Side-chain substitutions in a nanobody against ribosomal protein L7Ae

The target is a Clostridia ribosomal protein of the L7Ae/L30e/S12e/Gadd45 family: MKSDEVFSILGITQKAGKLISGLDCVERSVNANKVFLIIISKDISENTQKKIKELSTRKNIAMISWGISDELGRAIGKKKRKVIGITDKGIAKEISRRINLLTGVGDID

The binder is a nanobody (VHH) with this starting sequence: EVQLVESGGGVVQPGGSLRLSCAASGFTINNSYMAWYRQAAGIERELIASIFLFGLTRYVDSVKGRFTISRDNSENTMYLQMNSLRAEDTGLYYCARRELGPLGTKYWGQGTLVTVSS

The two are predicted to dock like this:
């Protein structure tokens, strides 16, 4: 599994209308209980990460780090993006599975 | 502070079963990568099972089908159910945790000893 596969899935997810991006939009969608996975960029500021981590913990929403903001933005046809929300549970699980395989964290059933 | 405490190790005959527990404090286990490692005498510590987001699990081939990793979020505890134990399963068993995100750190428990002997 290669890292471009994760970015490709993000692009498809955006086209399907199952991806929200940007801090404000993601916060609103999390508070509306529409988000199953939060993805943050590796170059996210400590302050923004703290805000999102607090929200993720309070709402019990899975969160993972992937890519840098330029890569995430490019993958979904947007400018730099540091925070992304996935609004489909099946897609969220598939993205998590692929990231898990790439980082050495197993997902084998 | 983050703390991991393993328990449930002991002496068991080949073919027997044990259930290990990893009680976690200082964090919530459902948003963390957690794993079990084992270390036999004179050998490097090896990953044997892990649990990830959405309950996604992974096992090394030598334990697949015999061991089951799980977690109980209400007790903030991870488990390893070990069935059909073999002599080569003898060793120190550690739970481990890695925080997800750019500042993530890996944490270890102190280990619980499993001895499989007749």
């Amino acid at each position: 599994m290669k890292s471009d596969e994760v970015f490709s899935i993000l692009g498809i997810t955006q086209k399907a209308g199952k991806l929200i991006s940007g801090l404000d939009c993601v916060e609103r969608s999390v508070n509306a209980n529409k988000v199953f996975l939060i993805i943050i960029s590796k170059d996210i500021s400590e302050n923004t990460q703290k805000k999102i981590k607090e929200l993720s913990t309070r709402k019990n929403i899975a969160m993972i780090s992937w890519g840098i903001s330029d890569e995430l933005g490019r993958a979904i046809g947007k400018k730099k993006r540091k925070v992304i929300g996935i609004t489909d549970k099946g897609i969220a699980k598939e993205i998590s599975r692929r990231i898990n395989l790439l980082t050495g964290v197993g997902d084998i059933d | 502070e983050v703390q991991l405490v393993e328990s449930g190790g002991g002496v068991v005959q080949p073919g027997g079963s044990l259930r290990l527990s990893c009680a976690a404090s200082g964090f919530t286990i459902n948003n963390s990568y957690m794993a079990w490692y084992r270390q036999a005498a004179g050998i490097e510590r090896e990953l044997i099972a892990s649990i990830f987001l959405f309950g996604l699990t992974r096992y090394v081939d030598s334990v697949k089908g015999r061991f089951t990793i799980s977690r109980d979020n209400s007790e903030n505890t991870m488990y390893l159910q070990m069935n059909s134990l073999r002599a080569e399963d003898t060793g120190l068993y550690y739970c481990a945790r890695r925080e997800l995100g750019p500042l993530g750190t890996k944490y270890w428990g102190q280990g619980t000893l499993v001895t499989v002997s007749s």

The site combines the target's A62 and I64, in a loop and strand, with its helix from A92 to N100. The binder's CDR2 covers this surface with F52, L53, F54 and L56. CDR1 reaches target N60 and V105, and CDR3 meets target K42, E46, Q49 and I64. Numbering is sequential along each chain, with no antibody scheme.

All structures here, and all gains or losses in binding, are computed rather than measured. Each variant is built on and compared with the template, the best design so far, which changes only when a variant beats it.

The predicted affinity of the N31M variant, set against the template, comes out behind. N31 in CDR1 only grazes target S56, N60, I61 and A62. The variant has no reliable pose, so the cause is unclear.

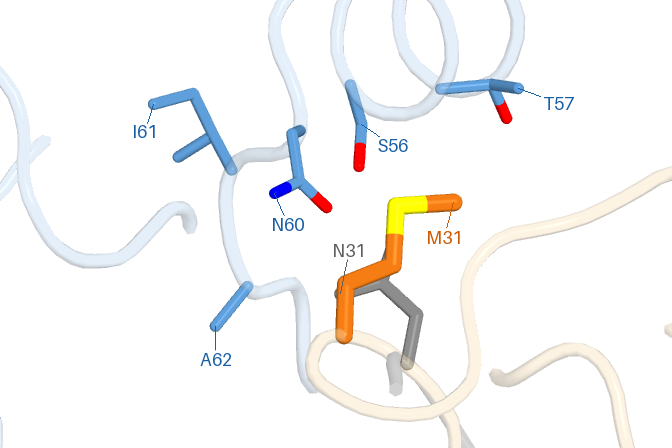
N31M, with the old side chain gray, the new one orange, and target S56, N60, I61 and A62 blue. Only one of the repeated predictions is pictured each time, with dashes for its possible hydrogen bonds; the discussion ignores those that don't recur across predictions.

As for Y33R with R58S, the binder is predicted to bind about as well as before. In CDR1, position 33 trades packing on target V105 for hydrogen bonds to target N100 and T103, while position 58 in CDR2 stays peripheral. Binder R97 also nears target K53, and these like charges may offset the new bonds.

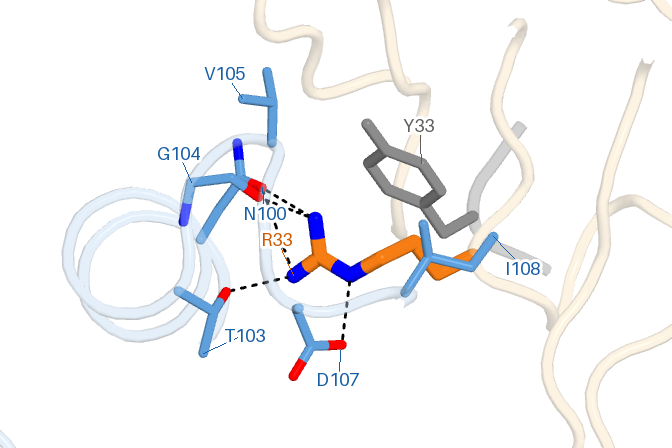
Y33R beside target N100, T103 and V105.

Given F54L and L56I, the binder is expected to bind worse. The F54 ring lies against target A62, A92, K93 and S96, and L56 against target S96 and R97. The variant cannot be placed confidently, but hydrophobicity alone seems insufficient for this CDR2 pair.

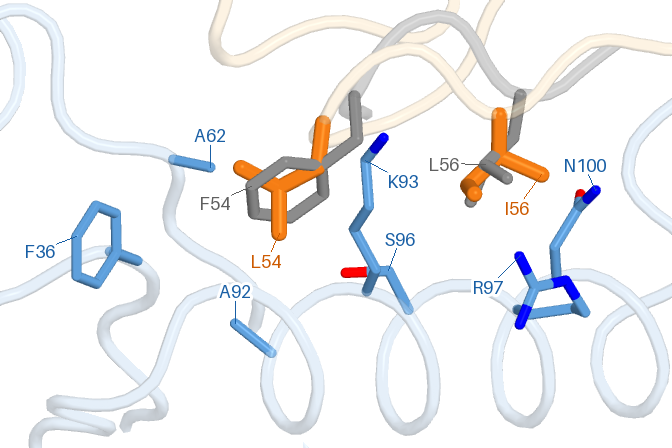
F54L and L56I beside target A62, A92, K93, S96 and R97.

With L53G and F54W, modelled affinity comes out far behind, and no dependable pose emerges. Glycine removes the side chain covering target A62 and I64, while tryptophan may be too bulky beside the target helix. Either could be responsible.

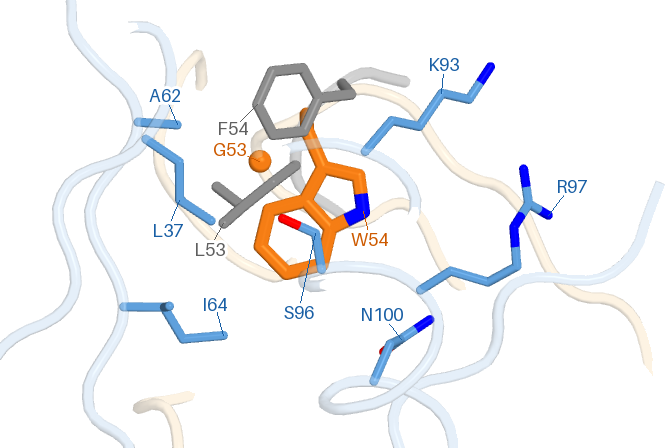
L53G and F54W laid onto the template's pose, near target A62, I64, K93 and S96.

As for Y33N with P102V, predicted binding ends up worse. The substitutions remove the ring resting on target V105 and the CDR3 proline touching target K42 and Q49. The resulting pose is too uncertain to show what replaces those contacts.

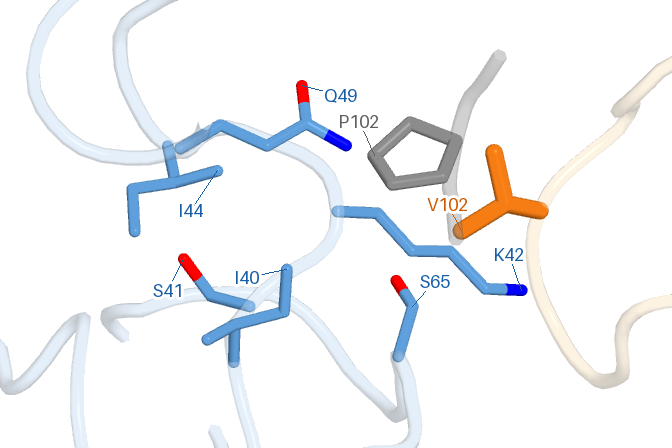
P102V beside target K42, Q49 and S65.

Given G101Y and K106L, both in CDR3, the binder is expected to bind far better. G101 merely brushes target Q49 and S65, whereas tyrosine packs against target K53 and M63. L106 lightly touches target D107 and D109, where lysine had no lasting contact. Binder L100 gains a backbone-to-backbone hydrogen bond with target S65, although L53 leaves target I64 and P102 leaves target K42. Filling vacant space at 101 is a plausible explanation, but neither substitution is tested alone. Both enter the template.

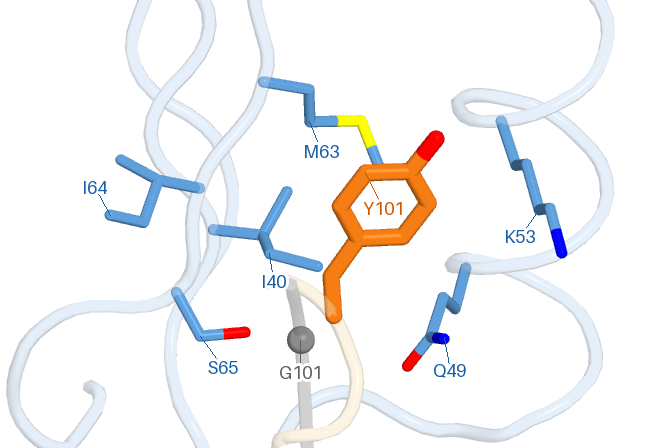
G101Y beside target Q49, K53, M63 and S65.

The computed affinity of the variant with R98N and L103S comes out about even. In CDR3, R98 gives up a salt bridge to target D109, along with packing and a hydrogen bond at target V105. S103, replacing a leucine that no longer holds the target, touches target K42 and hydrogen-bonds to target S65. The pose shifts, and the gains may cancel the losses.

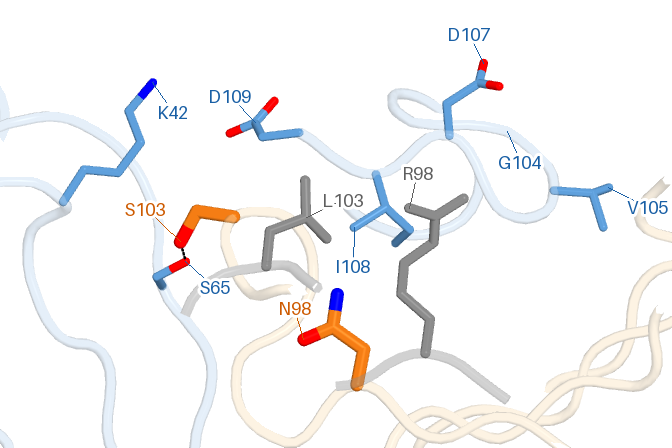
R98N and L103S beside target K42, S65, V105 and D109.

As for Y33N alone, modelled binding ends up worse. In this template, Y33 covers target V105 and G106 and hydrogen-bonds to the V105 backbone. Asparagine bonds to target N100 instead, and the pose shifts, drawing F52 off target I64 and S96 and F54 off target A62. A small polar residue seems a poor partner for the target's valine.

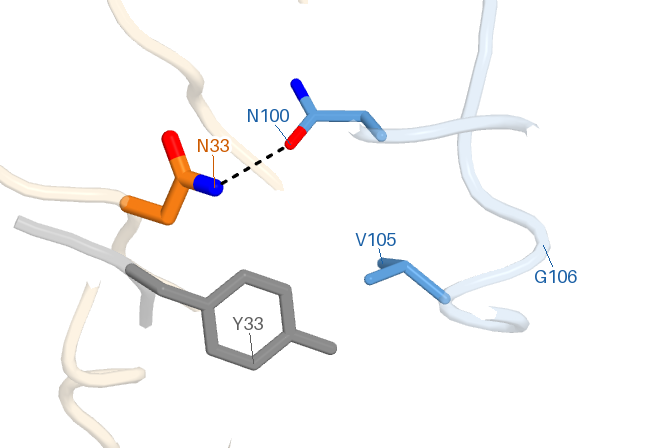
Y33N beside target N100, V105 and G106.

Given Y33R alone, the binder is predicted to bind worse. Arginine still touches target V105 and adds a salt bridge to target D107, but loses the hydrogen bond to the V105 backbone. Binder N31 also lets go of target N60 and A62, bonding to the backbone of target I61. A new charge pair apparently need not repay what it displaces.

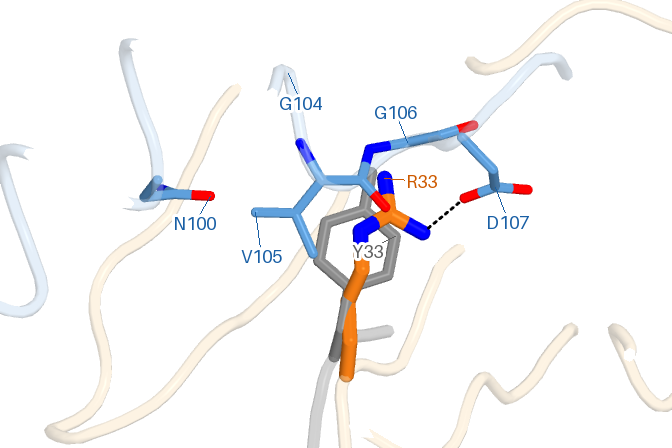
Y33R beside target V105, G106 and D107.

With Y33L and F54L, predicted affinity falls behind the template's. L33 rests on target N100 instead of V105, and L54 keeps target A92 and K93 but loses L37, A62 and S96. The pose shifts, breaking the CDR1 hydrogen bonds to target N60. Leucine may be too small to span the surface that F54 covers.

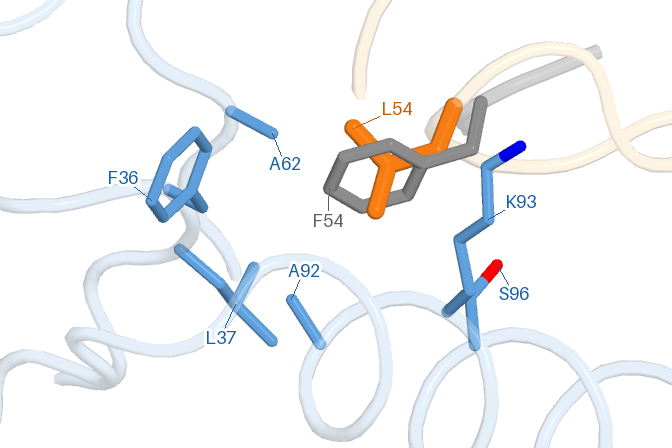
F54L beside target L37, A62, A92, K93 and S96.

As for L56Y with L100H, computed binding ends up far worse. Y56 stays on the target helix, exchanging its K93 for its N100. In CDR3, H100 meets target Q49 and M63 but loses the packing on target I64 and the backbone bond to target S65. Binder Y101 also leaves target K53, and F54 leaves target A62, so the cost may be spread over both loops.

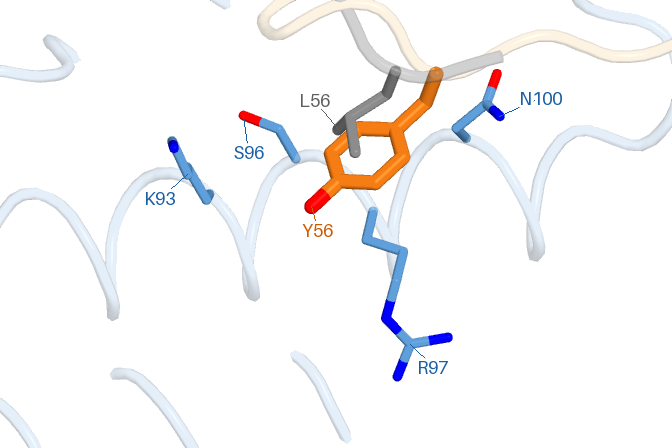
L56Y beside target K93, S96, R97 and N100.

Given N31L and Y33L, the binder is expected to bind better. L31 packs against target N60, where asparagine made a hydrogen bond, and L33 covers target V105 without tyrosine's hydrogen bond. Binder E99 gains a salt bridge to target K53. Nonpolar packing can apparently replace these CDR1 hydrogen bonds, though neither leucine can be credited alone. Both join the template.

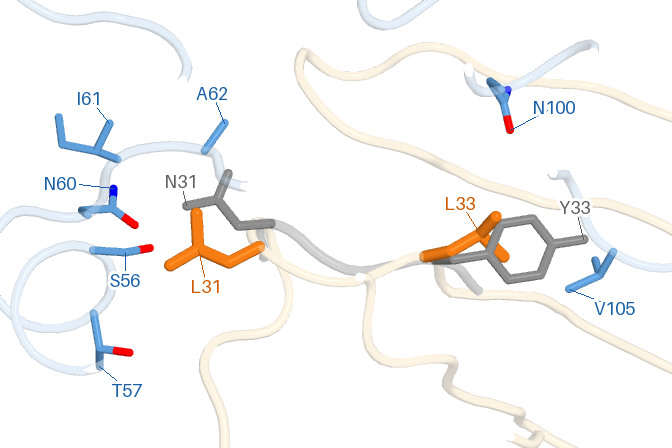
N31L and Y33L beside target N60, A62, N100 and V105.

The predicted affinity of the Y101I variant comes out ahead. Isoleucine keeps tyrosine's contacts with target I40, K53 and M63, adds target Q49, I64 and S65, and hydrogen-bonds through its backbone to target K53. Binder L100 loses its hold on target I64 and S65, while F54 gains target L37. The compact, branched side chain probably fits here more snugly than a ring. I101 is carried forward.

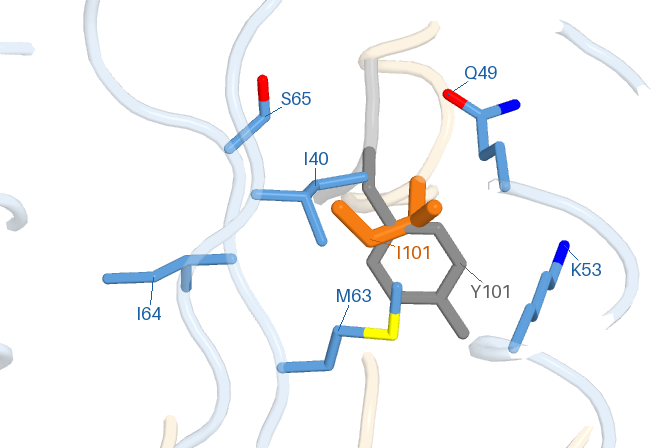
Y101I among target I40, Q49, K53, M63, I64 and S65.

As for F54V with I101V, modelled binding ends up far worse. V54 no longer reaches target A62 or S96, and V101 loses target S65. Binder F52 and L56 also leave target S96. Valine is presumably too short at one or both positions, with more disruption visible in CDR2.

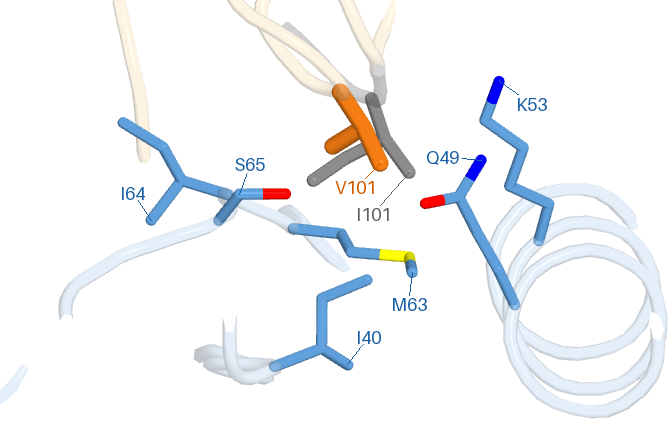
I101V among target I40, Q49, K53, M63 and S65.

Given L53V and P102S, the binder is predicted to bind far worse. V53 keeps target A62 but misses target I64, which L53 reaches in this template. Position 102 makes only glancing contact either way, yet neighbouring I101 loses target S65 and its backbone bond to target K53. Proline may help by holding CDR3 in shape, although the two effects cannot be separated.

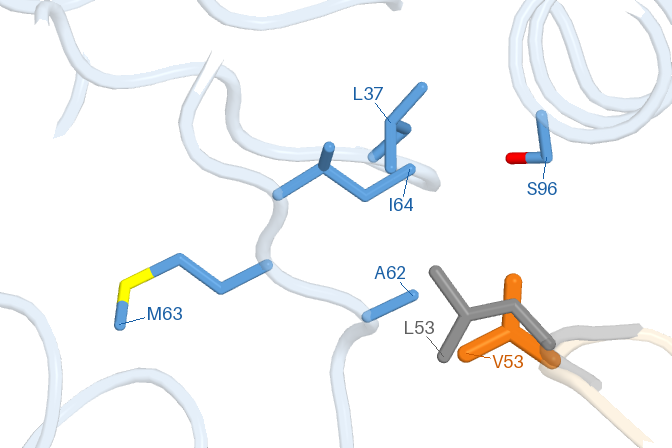
L53V beside target L37, A62 and I64.

The computed affinity of the L106T variant comes out behind. Neither side chain holds a lasting target contact at this CDR3 position, so the contacts do not explain the loss.

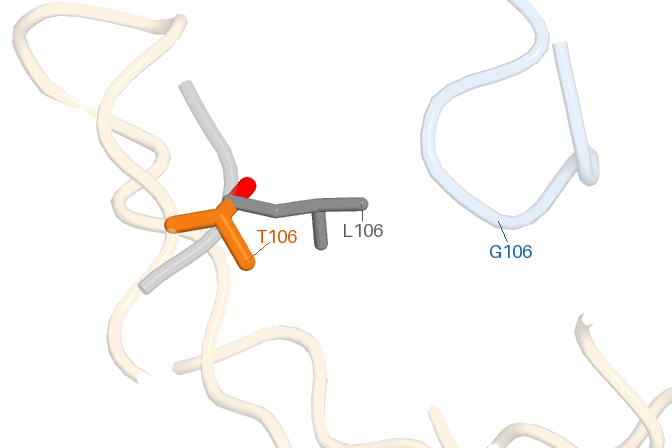
Binder L106T shown with target G106.

As for L31T with F54T, predicted binding ends up far worse, with no trustworthy pose. Small polar residues replace the leucine on target N60 and the ring linking target L37 and A62 to the helix. Lost nonpolar packing is a likely cause.

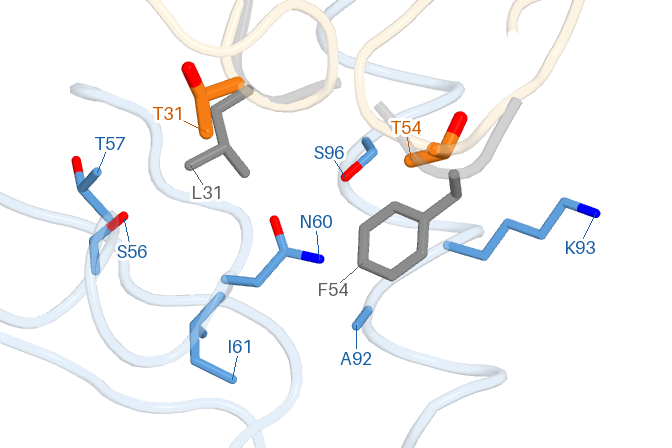
L31T and F54T laid onto the template's pose, near target N60, A92, K93 and S96.

Given R58G, the binder is expected to bind worse. R58 in CDR2 now hydrogen-bonds to the backbone of target N100, and glycine offers no replacement. F54 also loses target L37, and I101 loses target K53, suggesting that arginine helps seat this template.

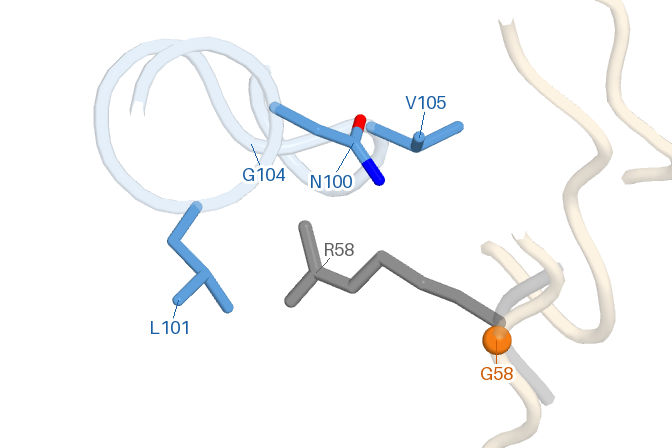
R58G beside target N100, L101, G104 and V105.

The best design overall carries N31L, Y33L, G101I and K106L. Its interface is modelled with confidence, and it is predicted to bind far better than the start.

Its sequence is: EVQLVESGGGVVQPGGSLRLSCAASGFTINLSLMAWYRQAAGIERELIASIFLFGLTRYVDSVKGRFTISRDNSENTMYLQMNSLRAEDTGLYYCARRELIPLGTLYWGQGTLVTVSS

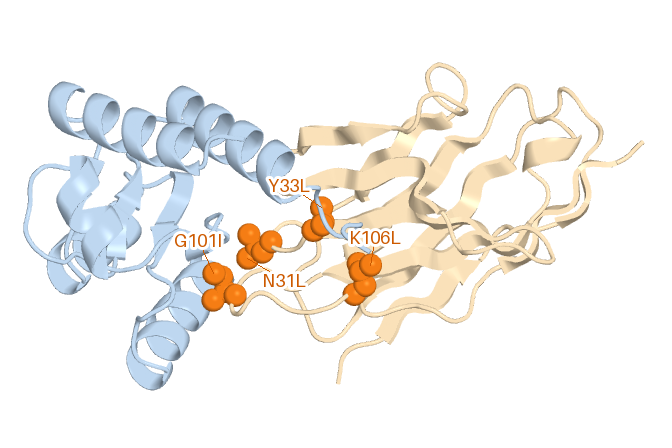
The final complex, with the target pale blue, the binder pale orange, and side chains that differ from the start as orange spheres.

The predictions favor a binder with two well-fitted hydrophobic anchors. In CDR2, F54 spans target L37, A62 and the helix, flanked by F52, L53 and L56. In CDR3, isoleucine at 101 sits among target I40, K53, M63 and I64. Around these anchors, the favored design pairs leucines at 31 and 33, against target N60 and V105. It also keeps polar links from binder N30, Y37, R58, R98 and E99 to target N60, G106, N100, V105 and K53, respectively. Leucine is preferred to threonine at binder position 106, for no visible reason.

The predictions argue against replacing binder F54, since every variant that does so falls behind, though each carries a second substitution. The same caution applies to binder L53, L56, L100 and P102. As single substitutions in the binder, methionine at 31, asparagine or arginine at 33, and glycine at 58 are disfavored. On this surface, the predictions give little reason to trade close nonpolar packing for an extra hydrogen bond or salt bridge.